# Nanobody design review: heat shock protein HspQ

Target, HspQ from a Pelagibacteraceae bacterium: MNEKQAKFSIGDIVKHKYFNFRGVIYDVDFEFNNSEEWYRSIPKDVRPRKDQPFYHLLAENNEITYEAYVSEQNLITDNSGEPVQHPLIKEVFSKKKGSVYYKRSN

Starting nanobody, numbered sequentially along the chain: EVQLVESGGGLVQAGGSLRLSCAASGSIFAFNYMRWYRQAPGKQRELVASILIRGRTLYVDSVKGRFTISRDNAENTLYLQMNSLKPEDTAVYYCWDLPNPFVPDDYWGQGTQVTVSS

A model of the two together, with the target as the first chain:
Amino acid sequence: MNEKQAKFSIGDIVKHKYFNFRGVIYDVDFEFNNSEEWYRSIPKDVRPRKDQPFYHLLAENNEITYEAYVSEQNLITDNSGEPVQHPLIKEVFSKKKGSVYYKRSN
Amino acid sequence: EVQLVESGGGLVQAGGSLRLSCAASGSIFAFNYMRWYRQAPGKQRELVASILIRGRTLYVDSVKGRFTISRDNAENTLYLQMNSLKPEDTAVYYCWDLPNPFVPDDYWGQGTQVTVSS
Repeated sequence: MNEKQAKFSIGDIVKHKYFNFRGVIYDVDFEFNNSEEWYRSIPKDVRPRKDQPFYHLLAENNEITYEAYVSEQNLITDNSGEPVQHPLIKEVFSKKKGSVYYKRSN
Repeated sequence: EVQLVESGGGLVQAGGSLRLSCAASGSIFAFNYMRWYRQAPGKQRELVASILIRGRTLYVDSVKGRFTISRDNAENTLYLQMNSLKPEDTAVYYCWDLPNPFVPDDYWGQGTQVTVSS
């Protein structure tokens, strides 16, 4: 069973299946790794299983940029080719080629 | 409803230090994502520093090594330690909080003035 292998990698651009936002993955937890208080703040009807990868995103929607923490089950690849306009992109990544960002060496 | 109140600004000579505080009230803690922004006269508001979900800190290049963002979850307070201040750091500094990324309703403080004399 390969249930703990991550579907996405650092630098991938992904979008949420249900909410209108997208982002660049900058870190991966191979299972849920935030507080129980945070977990319970997720509405029950969309609360994901803890035993899957969760991704840290430098995220954007039509109004703001932010950080999102999203389960694998709720993400798909963003194939638009459009850059993510998060102001911290250049602090974490050195360049973008196609739909993939490349992490800075330091 | 979240309310954010900044404090700790003031006048300081170049090379000096200030510590800004942002007290959050009116809600259960926003543990996810908080930022400091600044706006100098005649300029657009710019990001200065972020503290991310797991406590990772990120800074814009102009403040790296000089500024440190931190938070105290027990006191519901965000901090910005500003060292080696330069005249170009002169700005109104704002605290920003996004308590729930699924309902992107962000909150801003009213700001605190930092003036760095040459």

All structures and binding outcomes here are computed predictions, not measurements.

## Mutant 1

Relative to the starting design, which is the first reference, Leu58 to Tyr with Val103 to Arg leaves predicted association with the target about unchanged. In CDR2, tyrosine covers the same hydrophobic pair as leucine, target Leu88 and Val92, so the larger ring finds no new partner. Position 103 in CDR3 has no lasting contact with either side chain. Neither mutation is kept.

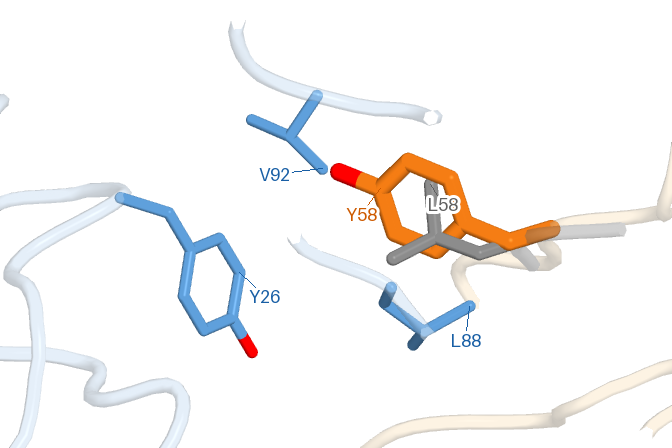
Leu58 to Tyr beside target Tyr26, Leu88 and Val92, with the old side chain gray, the new one orange and target residues blue. Each close-up shows one of several predicted models, with close polar atoms joined by dashes; the text follows the consensus of the predictions, so the two can differ.

## Mutant 2

Phe29 to Ser, Ile53 to Phe and Pro104 to Gly, set against the reference: the predicted advantage goes to the reference, which stays. The mutant has no reliable pose. Of the three original residues, Ile53 in CDR2 does the most, lying against target His56, Glu67 and Tyr69 and making a backbone hydrogen bond to Glu67. A rigid ring may fit poorly there, though the other mutations could contribute.

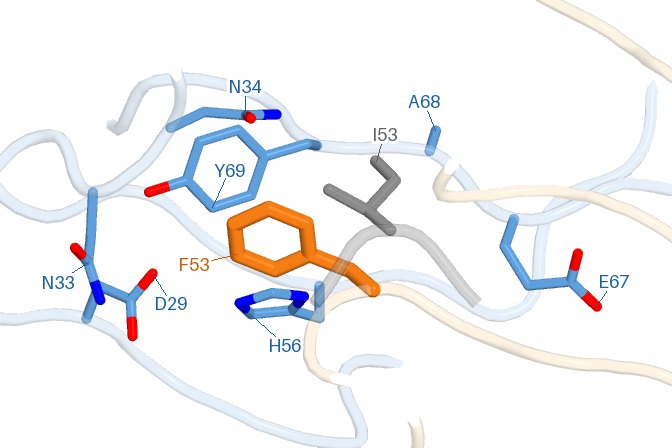
Ile53 to Phe among target His56, Glu67 and Tyr69.

## Mutant 3

The mutant with Leu58 to Gln and Leu98 to Val probably binds about as well as the reference. The polar glutamine keeps target Leu88 but loses Val92, while the smaller valine in CDR3 still reaches target Tyr66. The binder shifts, and its Tyr33 picks up target His86 and Leu88 as its Arg35 loses a hydrogen bond to His86. These changes may offset each other, and the reference stands.

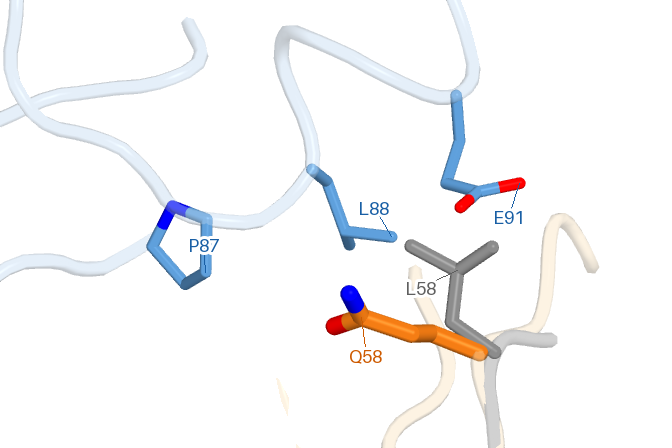
Leu58 to Gln near target Pro87, Leu88 and Glu91, with the old binder laid onto the new pose.

## Mutant 4

Leu58 to Met with Pro101 to Gln: a better binder, by prediction. The long, flexible methionine retains target Leu88 and Val92 and extends to Tyr26. In CDR3, Pro101 rests only on target Tyr66, whereas glutamine lies against Trp38 and Ala68 and hydrogen bonds to the backbone of Tyr69. An amide suits such a partner on a strand. Binder Arg56 also gains a salt bridge with target Asp27. Either mutation could account for the gain, and both enter the new reference.

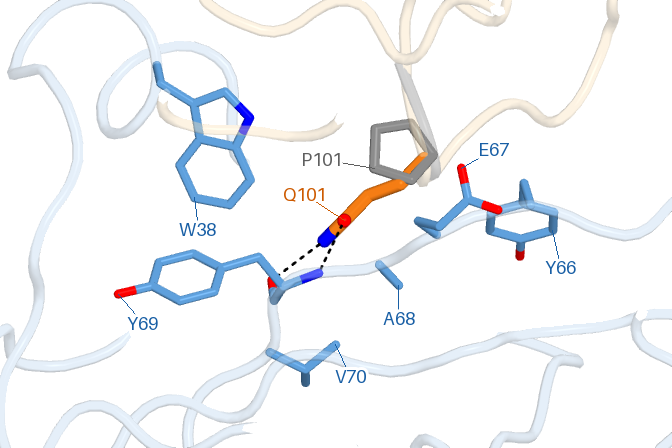
Pro101 to Gln near target Trp38, Tyr66, Ala68 and Tyr69.

## Mutant 5

With Leu52 to Ile and Pro104 to Leu, affinity for the target will probably stay put. Isoleucine, of the same size and hydrophobicity as leucine, preserves CDR2's contacts with target Tyr26 and Glu67. Position 104 in CDR3 simply trades target Ile64 for Tyr66. The reference is unchanged.

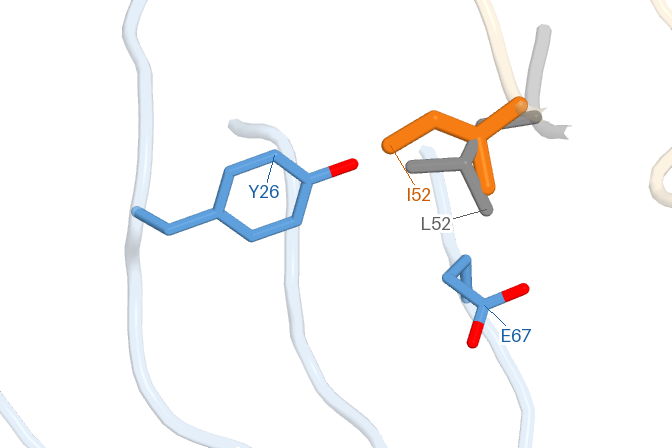
Leu52 to Ile beside target Tyr26 and Glu67.

## Mutant 6

As a result of Ala30 to Ile and Arg56 to Lys, predicted affinity is neither gained nor lost. Ala30 in CDR1 only grazes target Glu37, and isoleucine finds no stable partner. Lysine keeps the positive charge in CDR2 but loses arginine's contact with target Tyr26 and its salt bridge with Asp27. The tie suggests that these interactions are dispensable in this reference, which is retained.

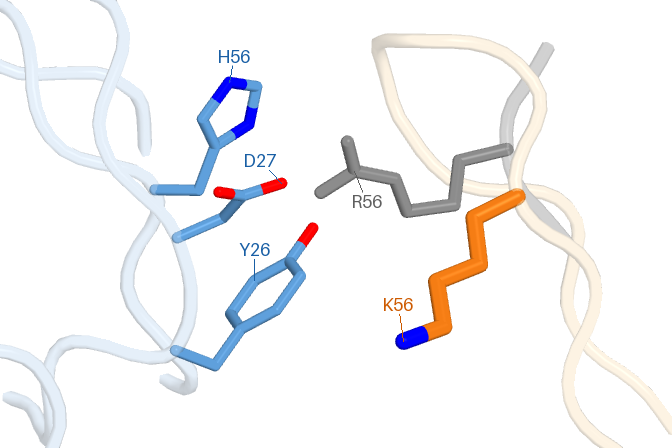
Arg56 to Lys near target Tyr26, Asp27 and His56.

## Mutant 7

Relative to the reference, Met58 to Asp with Gln101 to Leu greatly weakens the predicted association. No dependable pose emerges, so the explanation rests on the old contacts. Aspartate would bring a charge to the hydrophobic patch of target Tyr26, Leu88 and Val92, and leucine's side chain cannot hydrogen bond to the backbone of target Tyr69. Either could be costly, and both are dropped.

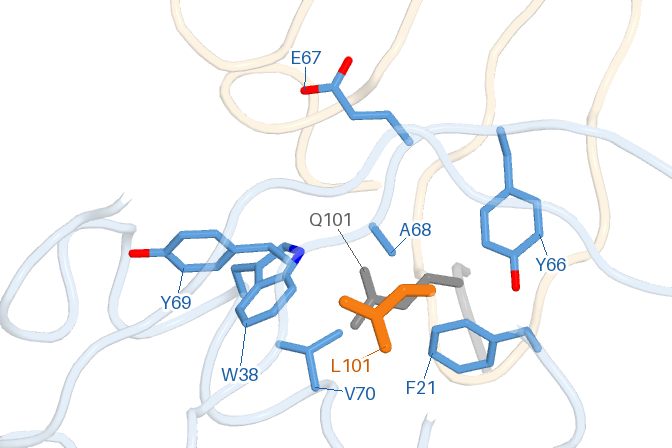
Gln101 to Leu near target Trp38, Ala68 and Tyr69.

## Mutant 8

Tyr33 to Ile, Arg56 to Ser and Leu98 to Phe, set against the reference: the predicted advantage goes to the mutant. In CDR1, Tyr33 touches only target Glu67, while the compact isoleucine adds Tyr66 and a backbone hydrogen bond to Glu67. Phe98 spans target Ile64 and Tyr66, where leucine reaches only Tyr66. Serine gives up target Tyr26 and the Asp27 salt bridge, and just brushes Leu88.

The pose shifts, and binder Arg35 gains a hydrogen bond to target Thr65 while releasing Glu67 and His86. A closer fit along the target's Thr65 strand may outweigh the lost salt bridges. All three mutations pass into the new reference.

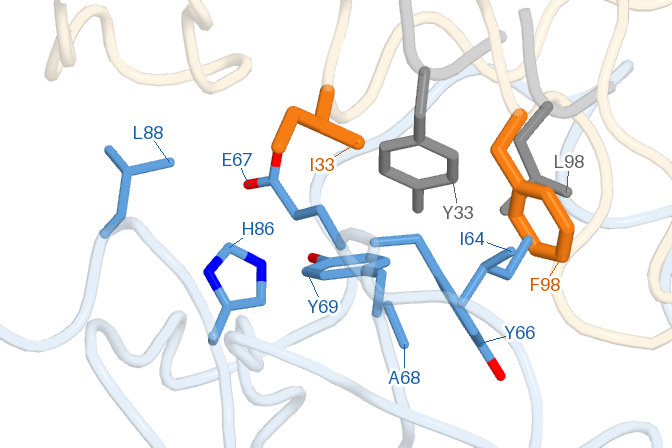
Tyr33 to Ile and Leu98 to Phe near target Ile64, Tyr66 and Glu67.

## Mutant 9

The mutant with Ile53 to Pro and Pro104 to Leu probably binds far worse than the reference. Proline loses Ile53's packing and backbone hydrogen bond with target Glu67. The binder moves, and its Ile33 also loses a backbone bond to Glu67. Leu104 reaches target Tyr66, as it does in the neutral mutant 5, so the likelier cause is proline constraining the CDR2 backbone. The reference stays.

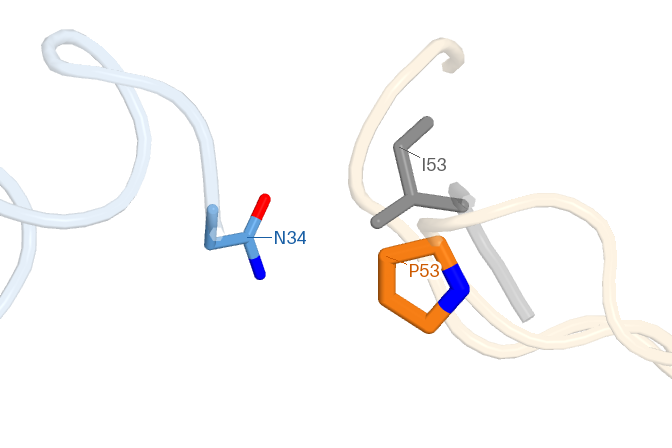
Ile53 to Pro near target Asn34, with the old binder laid onto the new pose.

## Mutant 10

Asn32 to Lys with Leu52 to Gly: a much worse binder, by prediction. The mutant cannot be placed with confidence. In the reference, Asn32 in CDR1 hardly meets target Glu67, but Leu52 nestles among target Tyr26, Leu58, Glu67 and Leu88. Glycine would empty that space and loosen the loop, which makes it the stronger suspect. Neither mutation is kept.

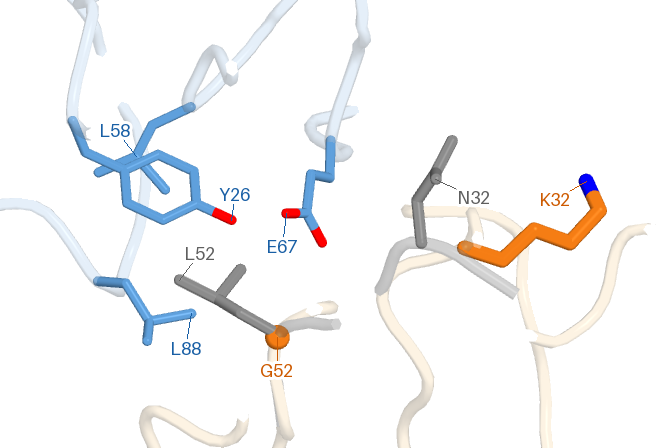
Leu52 to Gly and Asn32 to Lys near target Tyr26, Leu58, Glu67 and Leu88, with the mutant laid onto the earlier design's pose.

## Mutant 11

With Asn32 to Gln and Phe102 to Trp, affinity will probably remain about the same. The longer glutamine settles against target Glu67. In CDR3, tryptophan keeps phenylalanine's hydrophobic partners, target Phe19, Ile42 and Pro43, and adds His16. The site appears to have room for either ring, but the extra contacts bring no predicted benefit and the reference stands.

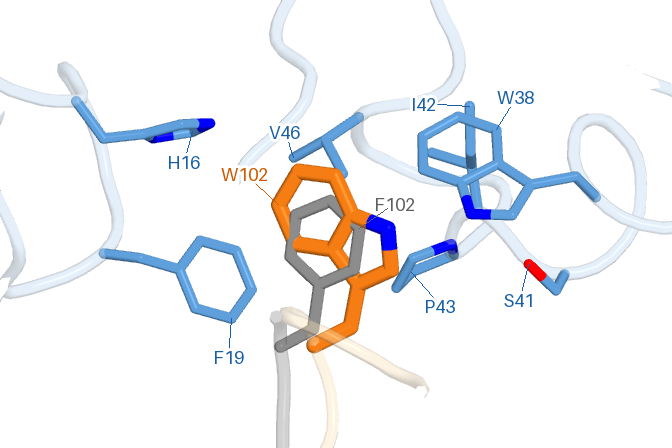
Phe102 to Trp among target His16, Phe19, Ile42 and Pro43.

## Mutant 12

As a result of Ile28 to Thr and Gln101 to Pro, much predicted affinity is lost. There is no trustworthy pose. Threonine shortens a CDR1 side chain that rests on target Glu37, and proline removes the amide that bonds to the backbone of target Tyr69. The starting design has a defined pose with Pro101, so the damage may depend on Thr28 or on the mutations adopted since. Both mutations are discarded.

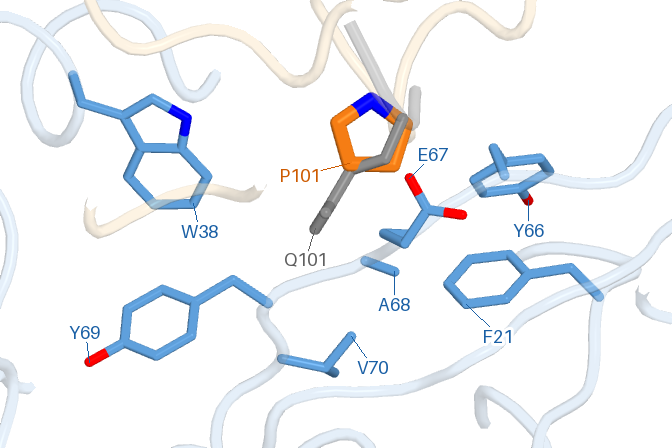
Gln101 to Pro near target Trp38, Ala68 and Tyr69.

## Mutant 13

Relative to the reference, Ile33 to Tyr with Leu52 to Gly weakens the predicted association. Glycine holds none of leucine's contacts. In a shifted pose, Tyr33 hydrogen bonds to target Tyr26 and His56, but isoleucine's backbone bond to Glu67 is gone. Binder Ile53 also loses its bond to target Glu67, and binder Arg35 lets go of target Thr65. The new polar contacts seem a poor exchange for this hold on the strand, and the reference remains.

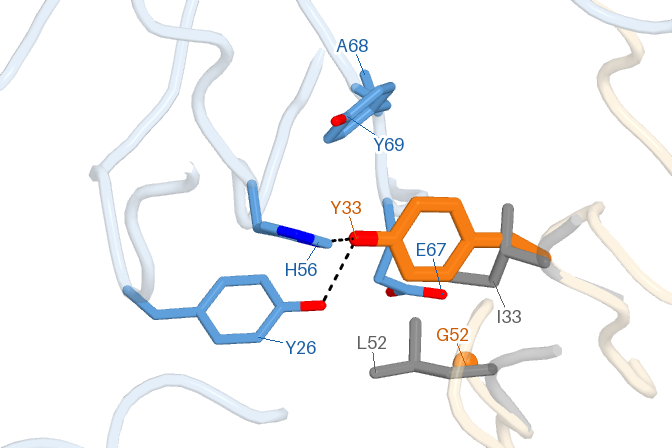
Ile33 to Tyr and Leu52 to Gly near target Tyr26, His56 and Glu67, with the old binder laid onto the new pose.

## Mutant 14

Arg35 to Glu and Gln101 to Asn, set against the reference: a large predicted advantage to the reference, which stays. No convincing pose is found. Arg35 in CDR1 hydrogen bonds to the side chain and backbone of target Thr65, and glutamate would replace this donor with a negative charge near target Glu67. Asparagine keeps the amide at 101 but may be too short to reach target Tyr69. The two effects cannot be separated.

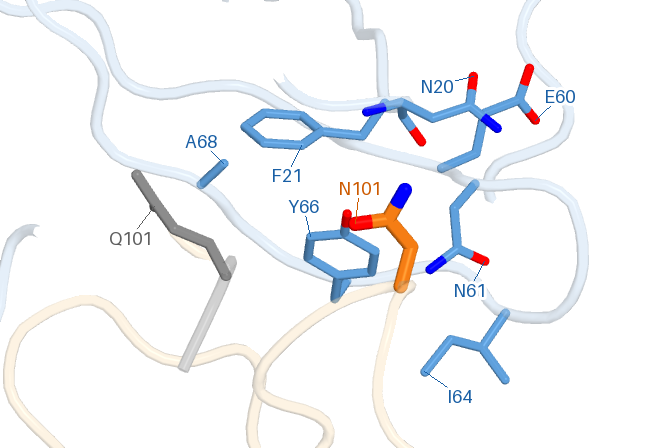
Gln101 to Asn near target Phe21, Tyr66 and Ala68, with the mutant laid onto the earlier design's pose.

## Mutant 15

The mutant with Ile28 to Thr and Leu52 to Phe probably binds much worse than the reference. Threonine loses target Glu37. Phenylalanine keeps target Tyr26, Glu67 and Leu88 but loses target Leu58, and in the shifted pose binder Ile33 and Ile53 both lose their backbone bonds to Glu67. The ring may be too bulky, although Thr28 also appears in mutant 12 and could share the blame. Neither is kept.

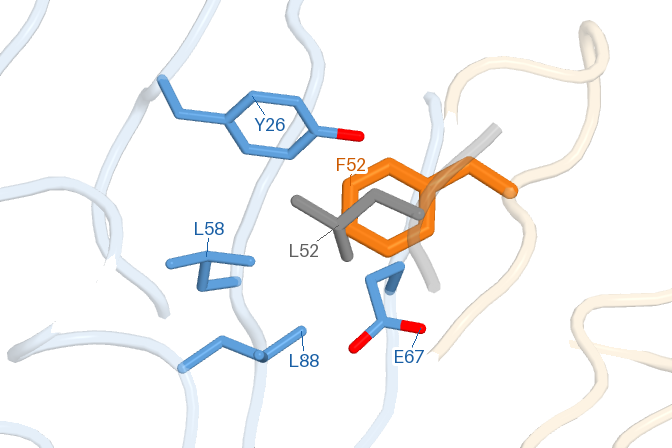
Leu52 to Phe among target Tyr26, Leu58, Glu67 and Leu88.

## Mutant 16

Ile33 to Tyr, Ile53 to Phe and Val103 to Arg: a worse binder, by prediction. Tyr33 spreads over target Thr65, Tyr66, Glu67, His86 and Leu88, yet lacks isoleucine's backbone bond to Glu67. Phe53 keeps its own backbone bond to that residue but no longer packs against it, and position 103 stays clear of the target. Broader contact evidently need not mean a better fit. The reference holds.

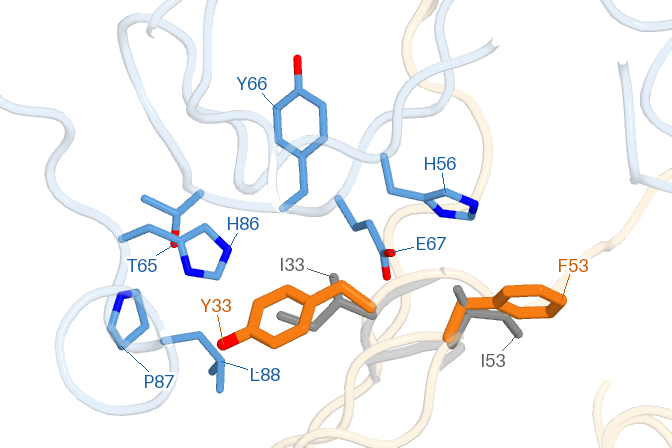
Ile33 to Tyr and Ile53 to Phe near target Tyr66, Glu67, His86 and Leu88.

## Mutant 17

With Phe29 to Ser and Ser56 to Arg, affinity will probably increase. Serine at 56 only skims target Leu88, whereas the restored arginine lies on Tyr26 and forms a salt bridge with Asp27. Position 29 in CDR1 has no lasting contact before or after, so any effect there is likely indirect.

The pose shifts. Binder Phe31 gains target Glu37 and Trp38, and binder Arg35 regains its salt bridge with target Glu67, while binder Ile33 loses its backbone bond to Glu67. Arginine is the more visible explanation, but mutants 6 and 8 do without it, so its value may depend on context. Both mutations enter the new reference.

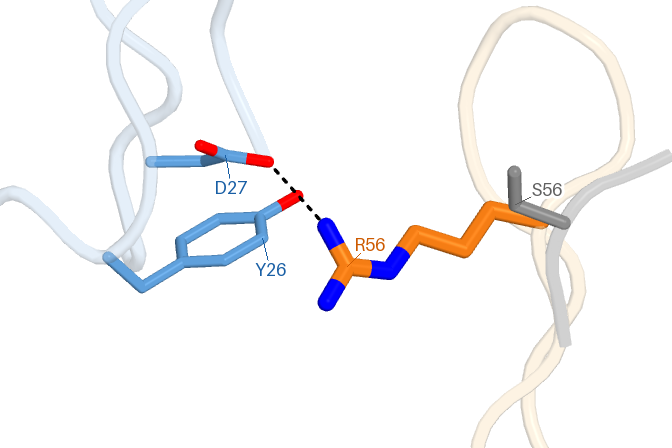
Ser56 to Arg beside target Tyr26 and Asp27, with the old binder laid onto the new pose.

## Mutant 18

As a result of Ile33 to Tyr and Ile53 to Phe, predicted affinity is lost. Position 33 touches target Glu67 with either side chain. Phe53 keeps target Tyr69 and adds Asn34 and His56, but the neighboring binder Arg54 loses its contacts with target Asn33 and Asn34, including a hydrogen bond. The ring may crowd the arginine away from that target loop, though a cost from Tyr33 is also possible. The reference stays.

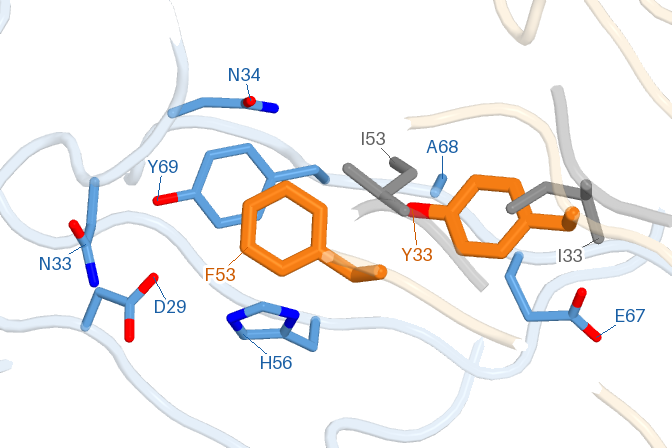
Ile53 to Phe and Ile33 to Tyr near target Asn33, Asn34, His56, Glu67 and Tyr69.

## Mutant 19

Relative to the reference, Ile33 to Tyr, Leu52 to Gly and Met58 to Tyr greatly weaken the predicted association. Tyr33 adds target Tyr66, but glycine loses target Tyr26 and scarcely reaches Glu67. Tyr58 keeps target Leu88 and Val92 while also losing Tyr26. Withdrawing two hydrophobic side chains from the same target ring plausibly explains the drop, and none of the mutations is kept.

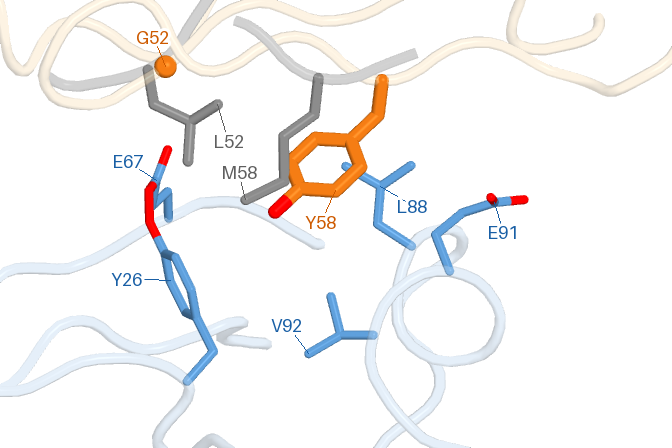
Met58 to Tyr and Leu52 to Gly near target Tyr26, Glu67, Leu88 and Val92.

## The resulting design

Mutant 17 is the best overall. It has a confidently modelled interface and is predicted to bind far better than the starting design. It carries Phe29 to Ser, Tyr33 to Ile, Leu58 to Met, Leu98 to Phe and Pro101 to Gln, with position 56 back at its original arginine.

Its sequence: EVQLVESGGGLVQAGGSLRLSCAASGSISAFNIMRWYRQAPGKQRELVASILIRGRTMYVDSVKGRFTISRDNAENTLYLQMNSLKPEDTAVYYCWDFPNQFVPDDYWGQGTQVTVSS

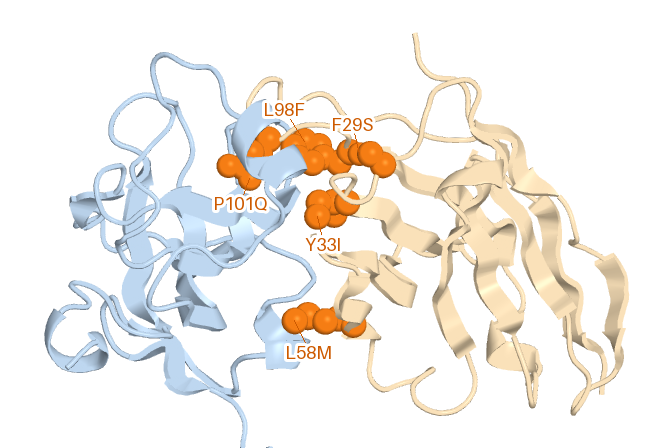
The whole final complex, with the target pale blue, the binder pale orange and side chains that differ from the start as orange spheres.

## What HspQ wants from a binder

Every mutant combines mutations, so preferences at single positions are inferences. The predictions favor a binder built around the target strand from Thr65 to Tyr69. Binder Arg35 supplies hydrogen bonds to target Thr65 and His86 and a salt bridge to Glu67, and binder Gln101 reaches the backbone of target Tyr69. Compact isoleucines at binder positions 33 and 53 fit against target Glu67 and Tyr69, and Phe98 covers target Ile64 and Tyr66.

Hydrophobic side chains are favored on the surrounding patches. These are leucine or isoleucine at binder position 52 against target Tyr26, methionine at 58 across target Tyr26, Leu88 and Val92, and an aromatic ring at 102 against target Phe19, Ile42 and Pro43. Binder Phe31 lies on the target's Trp38 helix and framework Leu47 on target Pro87 and Leu88, though neither is varied here. Binder Arg54 and Arg56 complement target Asp29 and Asp27, with the benefit of Arg56 less certain.

The predictions argue against glycine or phenylalanine at binder position 52, proline or phenylalanine at 53, and a return to tyrosine at 33. Thr28, Glu35, Asp58 and replacements for Gln101 all occur in mutants with large predicted losses. Binder positions 30 and 103 offer little, and enlarging a side chain merely to touch more of the target brings no dependable gain in predicted binding.